Nanobody substitutions against a mycobacterial STAS domain protein

The target is a STAS domain protein from Mycobacterium: MSASENLSAVEGATLPHPCNAVDCAGARLFAHARSLATVVRVDGAIDAANANLVALAVRRISQIPSPLILDLSPLEFLGIAGFRELLVIHDEHRQAQLPCGVVVGSALRRLLEIFADHGLIIVDSVPEALRLIEEGMCERRESLSALAGKSDSRPSSASSAGTGG

Starting nanobody, numbered sequentially along the chain: QVQLQESGGGLVQAGGSLRLSCAASGSISSIYAMGWYRQAPGKEREFVAAITTGGITNYADSVKGRFTISRDNAKNTVYLQMNSLKPEDTAVYYCAVRKFWDPNFNYWGQGTQVTVSS

Co-folded model of the target and the binder:
């Protein structure tokens, strides 16, 4: 059987298969579109040589505005350059009012011990992240409805000294 | 929407221990992390410790080995066991929670005073 015949017979179940991984020079990305989020699993290693390539690939996968779940549990190595890219991607989603959850593996956990106030949304698993996204969408819809009935407040230091809640 | 009830602060001699607790109620279903910050007079509020729903912890360097954070998911309550307290630990300790969709906004408690006498 030729490879072309196998591709023509492919059902949707093989599209997220390892054969369709995005290769990033030492790391591989496996993307799955879910109803509530895009899930990207990353294995291999992210170092200074490929961090930018991985970040570009993640951004291409998440171009359609939806929540992002980065499953880094199988990642074997994450250097500082990769960690910085992760923080940037997280901040980009935050500014777009979209969550970016991260499933932690051993490589990221080591860095989190060094960077205590990292700001990332750390979750145990992809199913947990999906549940948190769903719950947060309900709570956010209620919050945005209440906010739309009021003028914005803001003043910087006064509101931070006041008590957000 | 989130209510945080803090307790356990007080006055203690150097080398002593205190246990803080903070119970969350209200709109709590999307909370992914709970933790503690502290603020001494004239200083900025600083991170102390945090714990995720799954039990992943992190600590400020100044408290590692002396403080232990834990949580009871059924009660949505976080605890901070503070051992080997030093005068420099004197501060108002604030419970904080983060929700998944609002990850950069802490929801704050009213704070509890911890005073460590030398």
């Amino acid at each position: 059987m030729s490879a072309s015949e196998n591709l023509s017979a492919v059902e949707g179940a093989t599209l997220p298969h390892p054969c369709n991984a995005v290769d990033c020079a030492g790391a591989r990305l496996f993307a799955h579109a879910r109803s509530l989020a895009t899930v990207v699993r990353v294995d291999g290693a992210i170092d200074a040589a490929n961090a930018n390539l991985v970040a570009l690939a993640v951004r291409r996968i998440s171009q359609i505005p939806s929540p992002l779940i980065l499953d880094l549990s199988p990642l074997e190595f994450l250097g500082i350059a990769g960690f910085r890219e992760l923080l940037v991607i997280h901040d980009e989603h935050r500014q777009a009012q979209l969550p970016c959850g991260v499933v932690v593996g051993s490589a990221l956990r080591r860095l989190l011990e060094i960077f205590a106030d990292h700001g990332l949304i750390i979750v145990d698993s992809v199913p947990e992240a999906l549940r948190l996204i769903e719950e947060g969408m309900c709570e956010r819809r209620e919050s945005l409805s209440a906010l739309a009935g009021k003028s914005d407040s803001r003043p910087s230091s006064a509101s931070s000294a006041g008590t957000g809640g | 929407q989130v209510q945080l009830q803090e307790s356990g602060g007080g006055l203690v001699q150097a080398g002593g221990s205190l246990r803080l607790s903070c119970a969350a109620s209200g709109s709590i279903s999307s909370i992914y992390a709970m933790g503690w910050y502290r603020q001494a007079p004239g200083k900025e509020r600083e991170f102390v410790a945090a714990i995720t729903t799954g039990g992943i912890t992190n600590y400020a360097d100044s408290v590692k080995g002396r403080f232990t954070i834990s949580r009871d998911n059924a009660k949505n309550t976080v605890y901070l066991q503070m051992n080997s307290l030093k005068p420099e630990d004197t501060a108002v300790y604030y419970c904080a929670v983060r929700k998944f969709w609002d990850p950069n906004f802490n929801y704050w408690g009213q704070g509890t005073q911890v005073t460590v006498s030398s």

All structures here, and all calls on whether binding rises, falls or holds, are computed rather than measured.

1. The first variant is S29L+F100V. In CDR1, S29 touches target E135 and hydrogen-bonds to E139 through its backbone, while F100 in CDR3 covers target P99, G101, I121, V123, L132 and I133. Owing to this pair, the complex is predicted to strengthen, and the variant becomes the parent. L29 adds a backbone hydrogen bond to target R131, and V100 still reaches P99, I121, L132 and I133. Valine apparently suffices for this hydrophobic patch, though either substitution could be behind the gain.

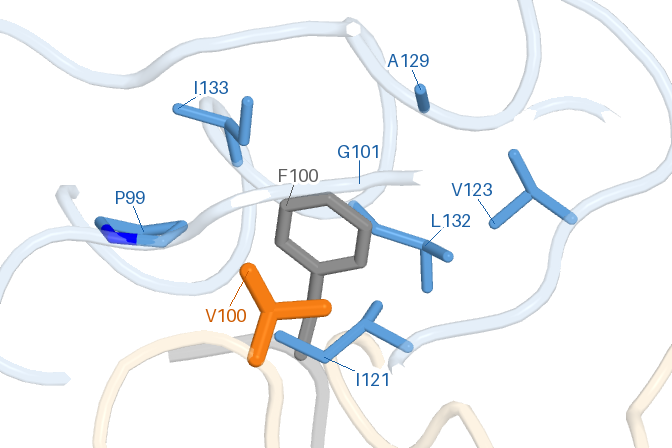
F100V, with the old side chain gray, the new one orange and target residues blue, including P99, I121, L132 and I133. These views use one predicted model apiece and draw its polar contacts as dashes; the description keeps to bonds found in a majority of the models.

2. W101E+D102G changes CDR3. W101 lies against target P67, P99, I133, G136, M137 and R140 and hydrogen-bonds to the I133 backbone, whereas D102 has no stable contact. The pair renders the modelled binder far less sticky, so the parent stays. No reliable pose emerges. Putting a carboxylate on a largely nonpolar surface is a likely cause, but glycine may also loosen the loop.

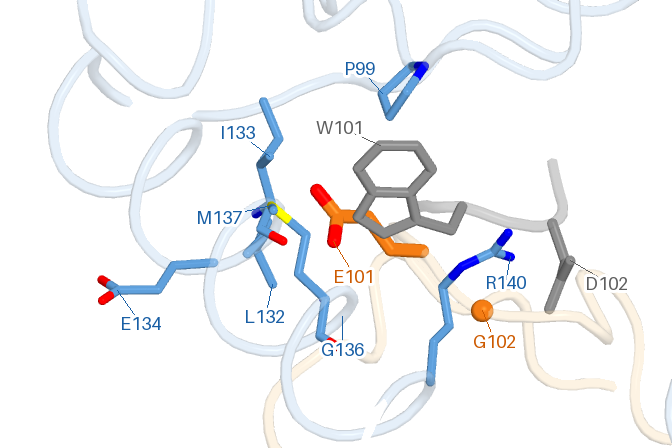
W101E+D102G laid onto the parent's pose, near target P99, I133, M137 and R140.

3. Next is L29P+S30L+G54D. L29 and S30 both touch target E135 and hydrogen-bond to E139, L29 also bonds to R131, and G54 grazes target D124. Predicted binding heads sharply downward, and the variant is dropped. It cannot be placed with confidence, leaving several suspects: proline has no backbone NH, leucine has no hydroxyl, and aspartate could repel target D124.

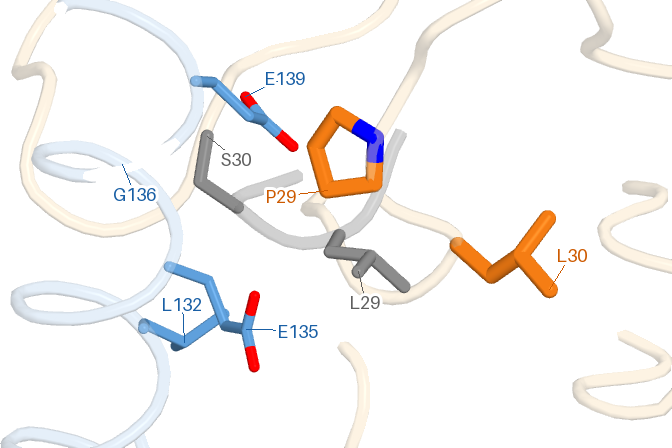
L29P+S30L laid onto the parent's pose, near target L132, E135 and E139.

4. S30T+Y32S+V100S alters S30, which meets target E135 and E139, Y32, which rests on target I121, and V100 on the hydrophobic patch. Think of this set as a large predicted downgrade, leaving the parent in place. There is no dependable pose to inspect, but two small polar serines plausibly leave the surface around target I121 poorly covered.

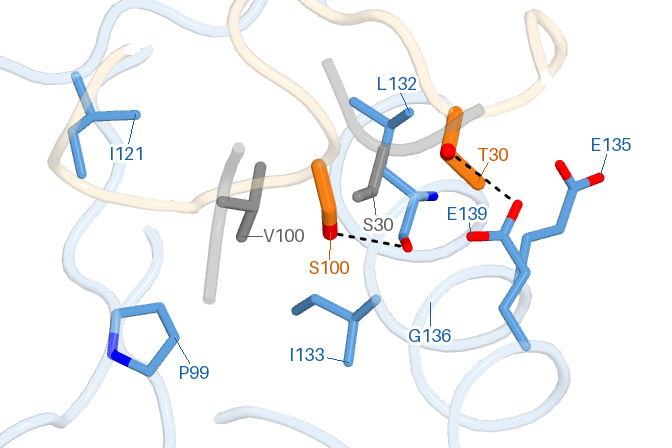
S30T+V100S with target I121, L132, I133, E135 and E139.

5. In L29M+A33R+T52N, the old L29 contacts target R131, E135 and E139, A33 has no regular partner, and T52 leans on target I122. The binder is predicted to be tighter than the parent and replaces it. M29 and N52 preserve those contacts, R33 forms a salt bridge with target D117, and binder I28 gains a backbone bond to E139. The new charge pair is an attractive explanation, although A33R is never tested alone.

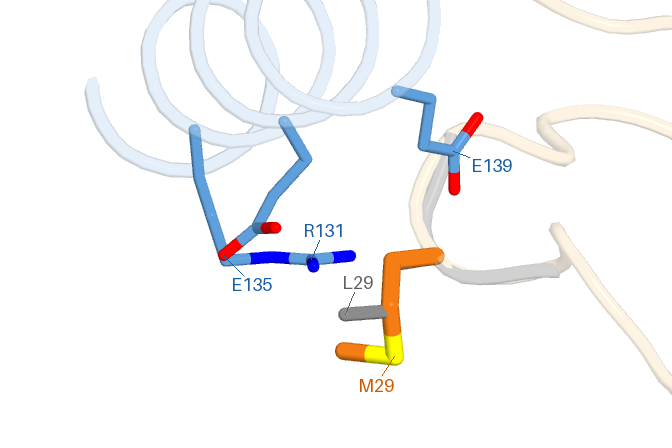
L29M with target R131, E135 and E139.

6. P103R replaces a CDR3 proline that sits against target R94 and I121. Carrying it, the binder is expected to bind far worse than the parent, which is retained. R103 gives up both contacts and touches only target Q97. A positive charge probably sits badly so near target R94.

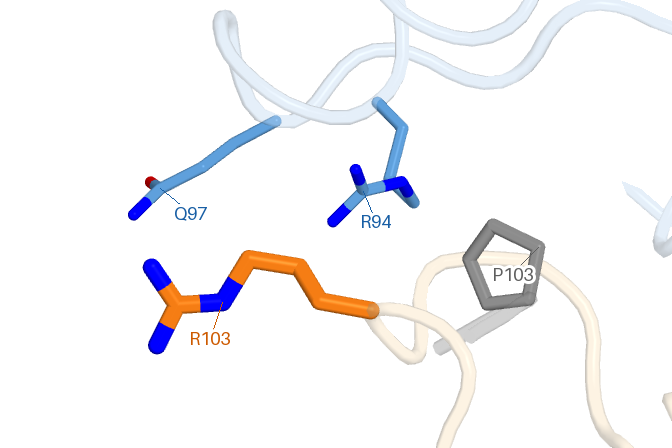
P103R with target R94 and Q97, the old binder laid onto the new pose.

7. W101L swaps out the tryptophan spanning target P67, P99, I133, G136, M137 and R140. Owing to this substitution, the modelled complex weakens, so tryptophan stays. Leucine holds on to the rest of the site but loses target P67 and I133, including the hydrogen bond to the I133 backbone. Hydrophobicity alone seems insufficient here, since the indole also supplies reach and an NH donor.

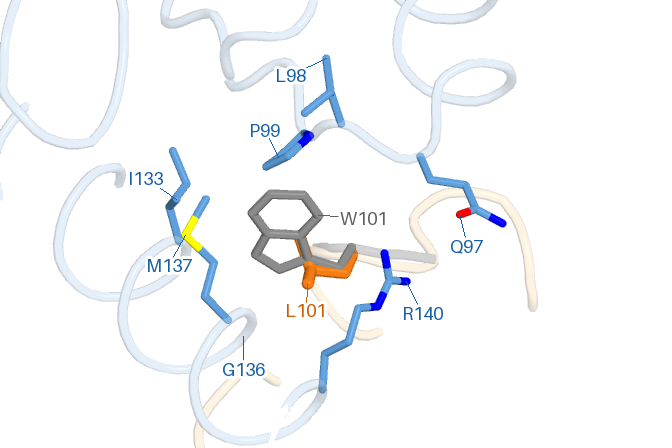
W101L with target P99, I133, G136, M137 and R140.

8. N106R changes a CDR3 residue with no persistent target contact. It makes the binder less sticky in the prediction and is not kept. R106 only brushes target D117, while binder R98 ends up near target R94 and binder P103 leaves target I121. Repulsion between R98 and R94, along with the lost packing, may outweigh any weak new attraction.

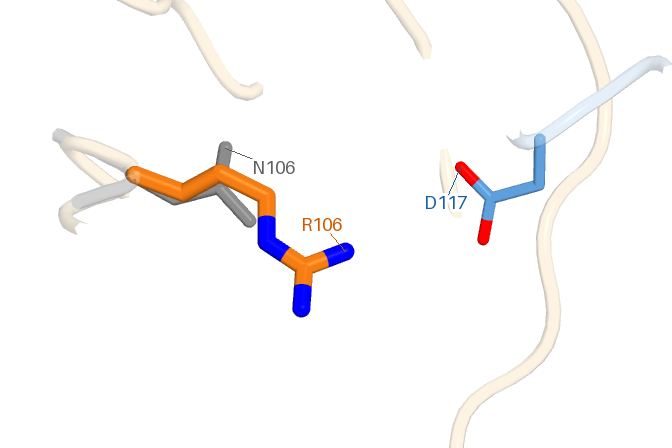
N106R with target D117.

9. S30R+N104I replaces the serine that touches target E135 and hydrogen-bonds to E139, plus an asparagine resting on target R94. The direction for predicted binding is steeply downward, and the parent stands. R30 gains a salt bridge to target E139 and touches L132, but the pose shifts, binder S27 and I28 lose E139, and I104 finds no lasting partner. One salt bridge probably cannot repay a disturbed CDR1 fit, though N104I may share the blame.

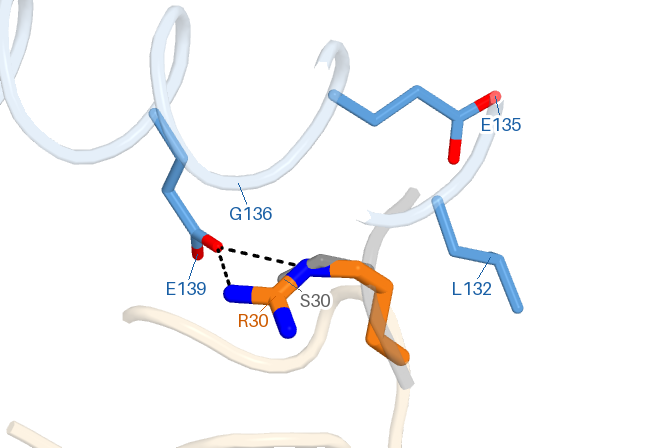
S30R with target L132, E135, G136 and E139.

10. P103F returns to the proline beside target R94 and I121. Think of it as a predicted upgrade to binding, and as the new parent. F103 lies across target R94, Q97, L98 and P99, while binder N52 and T53 gain hydrogen bonds to the target's I122 backbone and E128, respectively. The ring likely helps by covering more surface without bringing a charge next to R94.

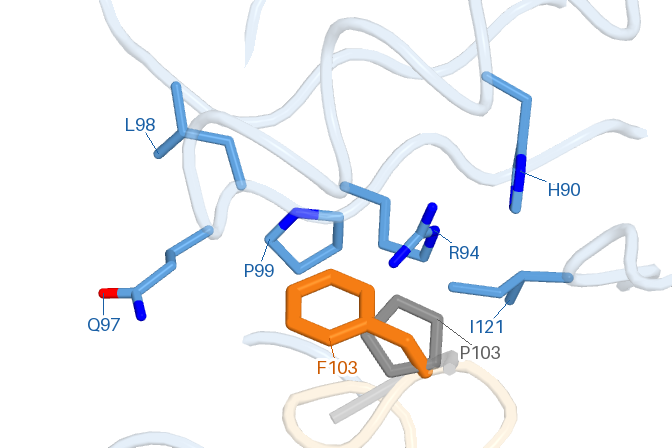
P103F with target R94, Q97, L98 and P99.

11. F103E puts an acid in place of the ring covering target R94, Q97, L98 and P99. The binder is computed to be looser than the parent, so F103 stays. The pose shifts, E103 touches target R94 and I121 without forming a salt bridge, and binder R98 loses its bridge to target D117. This spot appears to reward broad packing over an opposite charge.

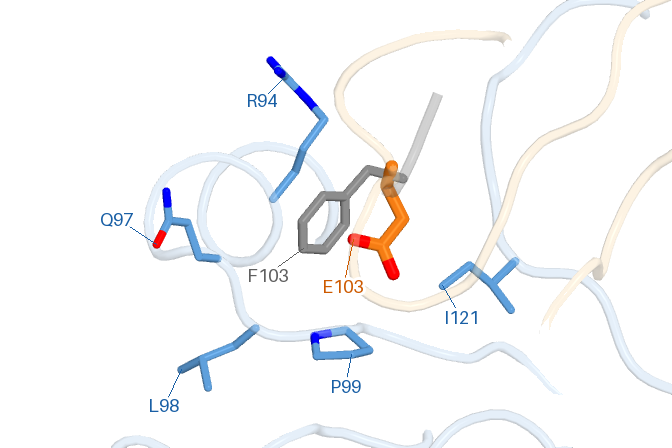
F103E with target R94, Q97, L98, P99 and I121.

12. S27L+R98V+F103Y involves S27, which touches target E139, R98, which pairs with target D117, and the ring on target R94 and Q97 through P99. With these substitutions, the binder is predicted to bind far worse than the parent and is discarded. No trustworthy pose is available. Removing the salt bridge is a plausible cost, but the leucine or the added hydroxyl could matter too.

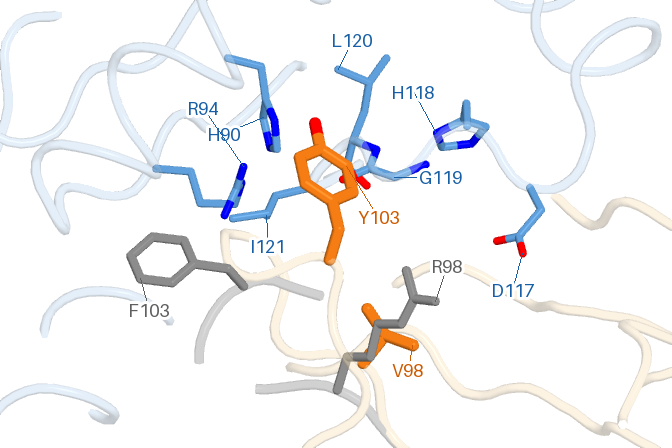
R98V+F103Y laid onto the parent's pose, near target R94, D117 and I121.

13. V100F+W101F+F103T reworks CDR3, where V100 contacts target P99, L132 and I133, W101 fills the adjoining site and bonds to the I133 backbone, and F103 covers target R94 and Q97 through P99. Owing to the combination, the computed complex weakens greatly, and the parent is unchanged. Both phenylalanines make contact, but F101 cannot donate the indole's hydrogen bond, T103 reaches only target R94, and CDR1 loses contacts. Losses at binder positions 101 and 103 would fit the earlier single substitutions.

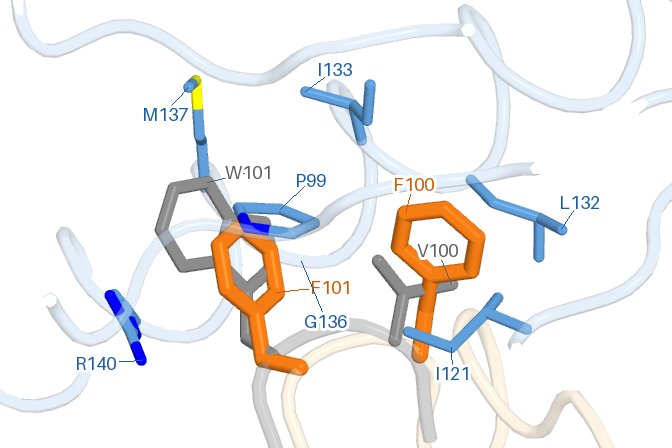
V100F+W101F with target P99, I121, L132, I133 and M137.

14. T57D alters a CDR2 residue that makes no consistent target contact. Predicted binding moves in neither direction to speak of, and the parent keeps T57. D57 also lacks a partner, while neighboring N58 trades a hydrogen bond from the backbone of target L112 to that of A116. The charge is presumably tolerated because it stays out of the interface.

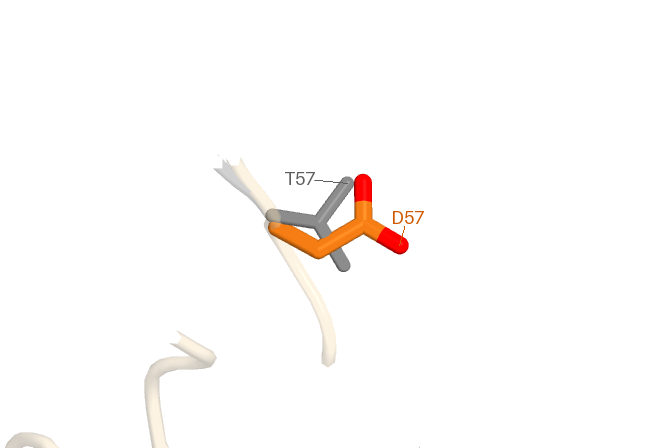
T57D, with no target residue close enough to draw.

15. M29Y+Y32I+T57H changes M29, which contacts target R131, E135 and E139, Y32 on target I121, and the unengaged T57. Consider it a major downgrade to predicted binding, and it is not carried forward. I32 adds target L132, but Y29 lacks the bond to R131, and binder R33 and R98 both lose their salt bridges to target D117. Those polar losses likely outweigh the extra packing, whichever substitution causes them.

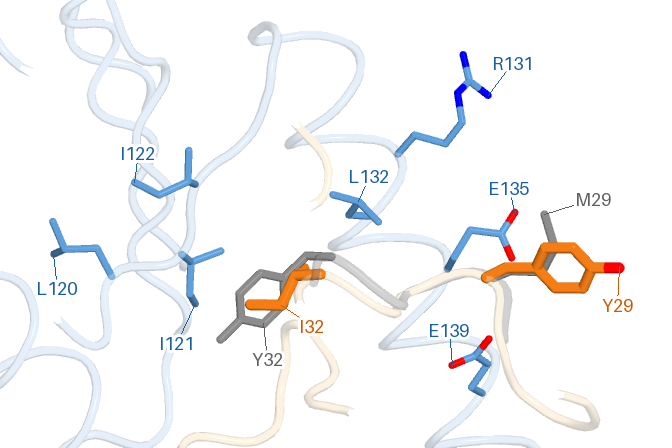
M29Y+Y32I with target I121, R131, L132, E135 and E139.

16. In Y32I+N58D+R98N, the old Y32 rests on target I121, N58 touches target A116 and bonds to the L112 backbone, and R98 pairs with target D117. Carrying these, the binder is expected to bind far worse, so the parent remains. I32 spreads over target I121, V123 and L132, and D58 bonds to the D117 backbone, but N98 disengages and binder R33 loses its bridge too. Removing a positive charge and adding a negative one near target D117 probably hurts, though Y32I may contribute.

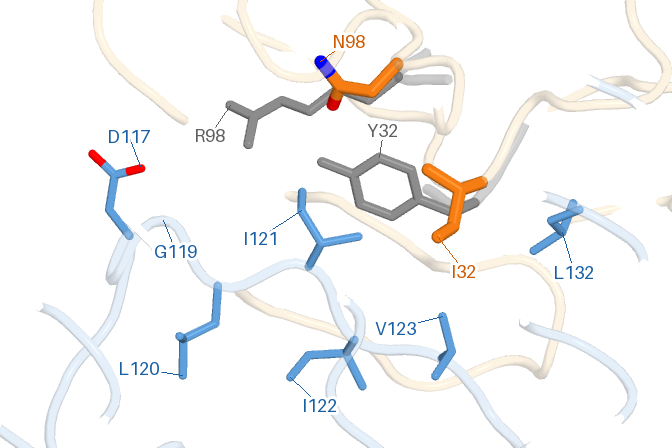
Y32I+R98N with target D117, I121, V123 and L132.

The best design is variant 10, which carries S29M+A33R+T52N+F100V+P103F relative to the start. It has a confidently modelled interface and is predicted to bind far better than the starting nanobody.

Final sequence: QVQLQESGGGLVQAGGSLRLSCAASGSIMSIYRMGWYRQAPGKEREFVAAINTGGITNYADSVKGRFTISRDNAKNTVYLQMNSLKPEDTAVYYCAVRKVWDFNFNYWGQGTQVTVSS

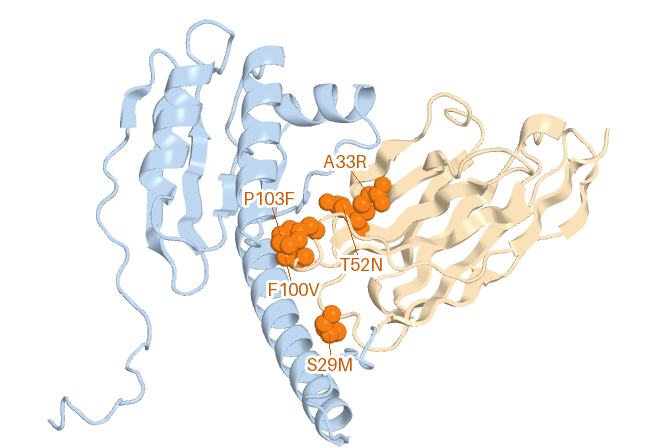
The whole final complex, with the target pale blue, the binder pale orange and side chains that differ from the start as orange spheres.

The predictions favor a hydrophobic CDR3 around target P99. The clearest evidence is for tryptophan at binder position 101, which packs broadly and bonds to the target I133 backbone, and phenylalanine at 103, over target R94 and Q97 through P99. Valine appears sufficient at binder position 100, against target L132 and I133.

Around that core, they favor polar partners for the target's acids, although this evidence comes from combined substitutions. Binder R33 and R98 pair with target D117, while K99, a small S30 and the CDR1 backbone engage target E139. Leucine or methionine suits binder position 29, and every variant replacing Y32, which rests on target I121, fares far worse in the predictions.

They disfavor shrinking W101, placing either charge at binder position 103, adding arginine at 106, and gaining new contacts at the expense of the CDR1 hydrogen bonds or the salt bridges to target D117.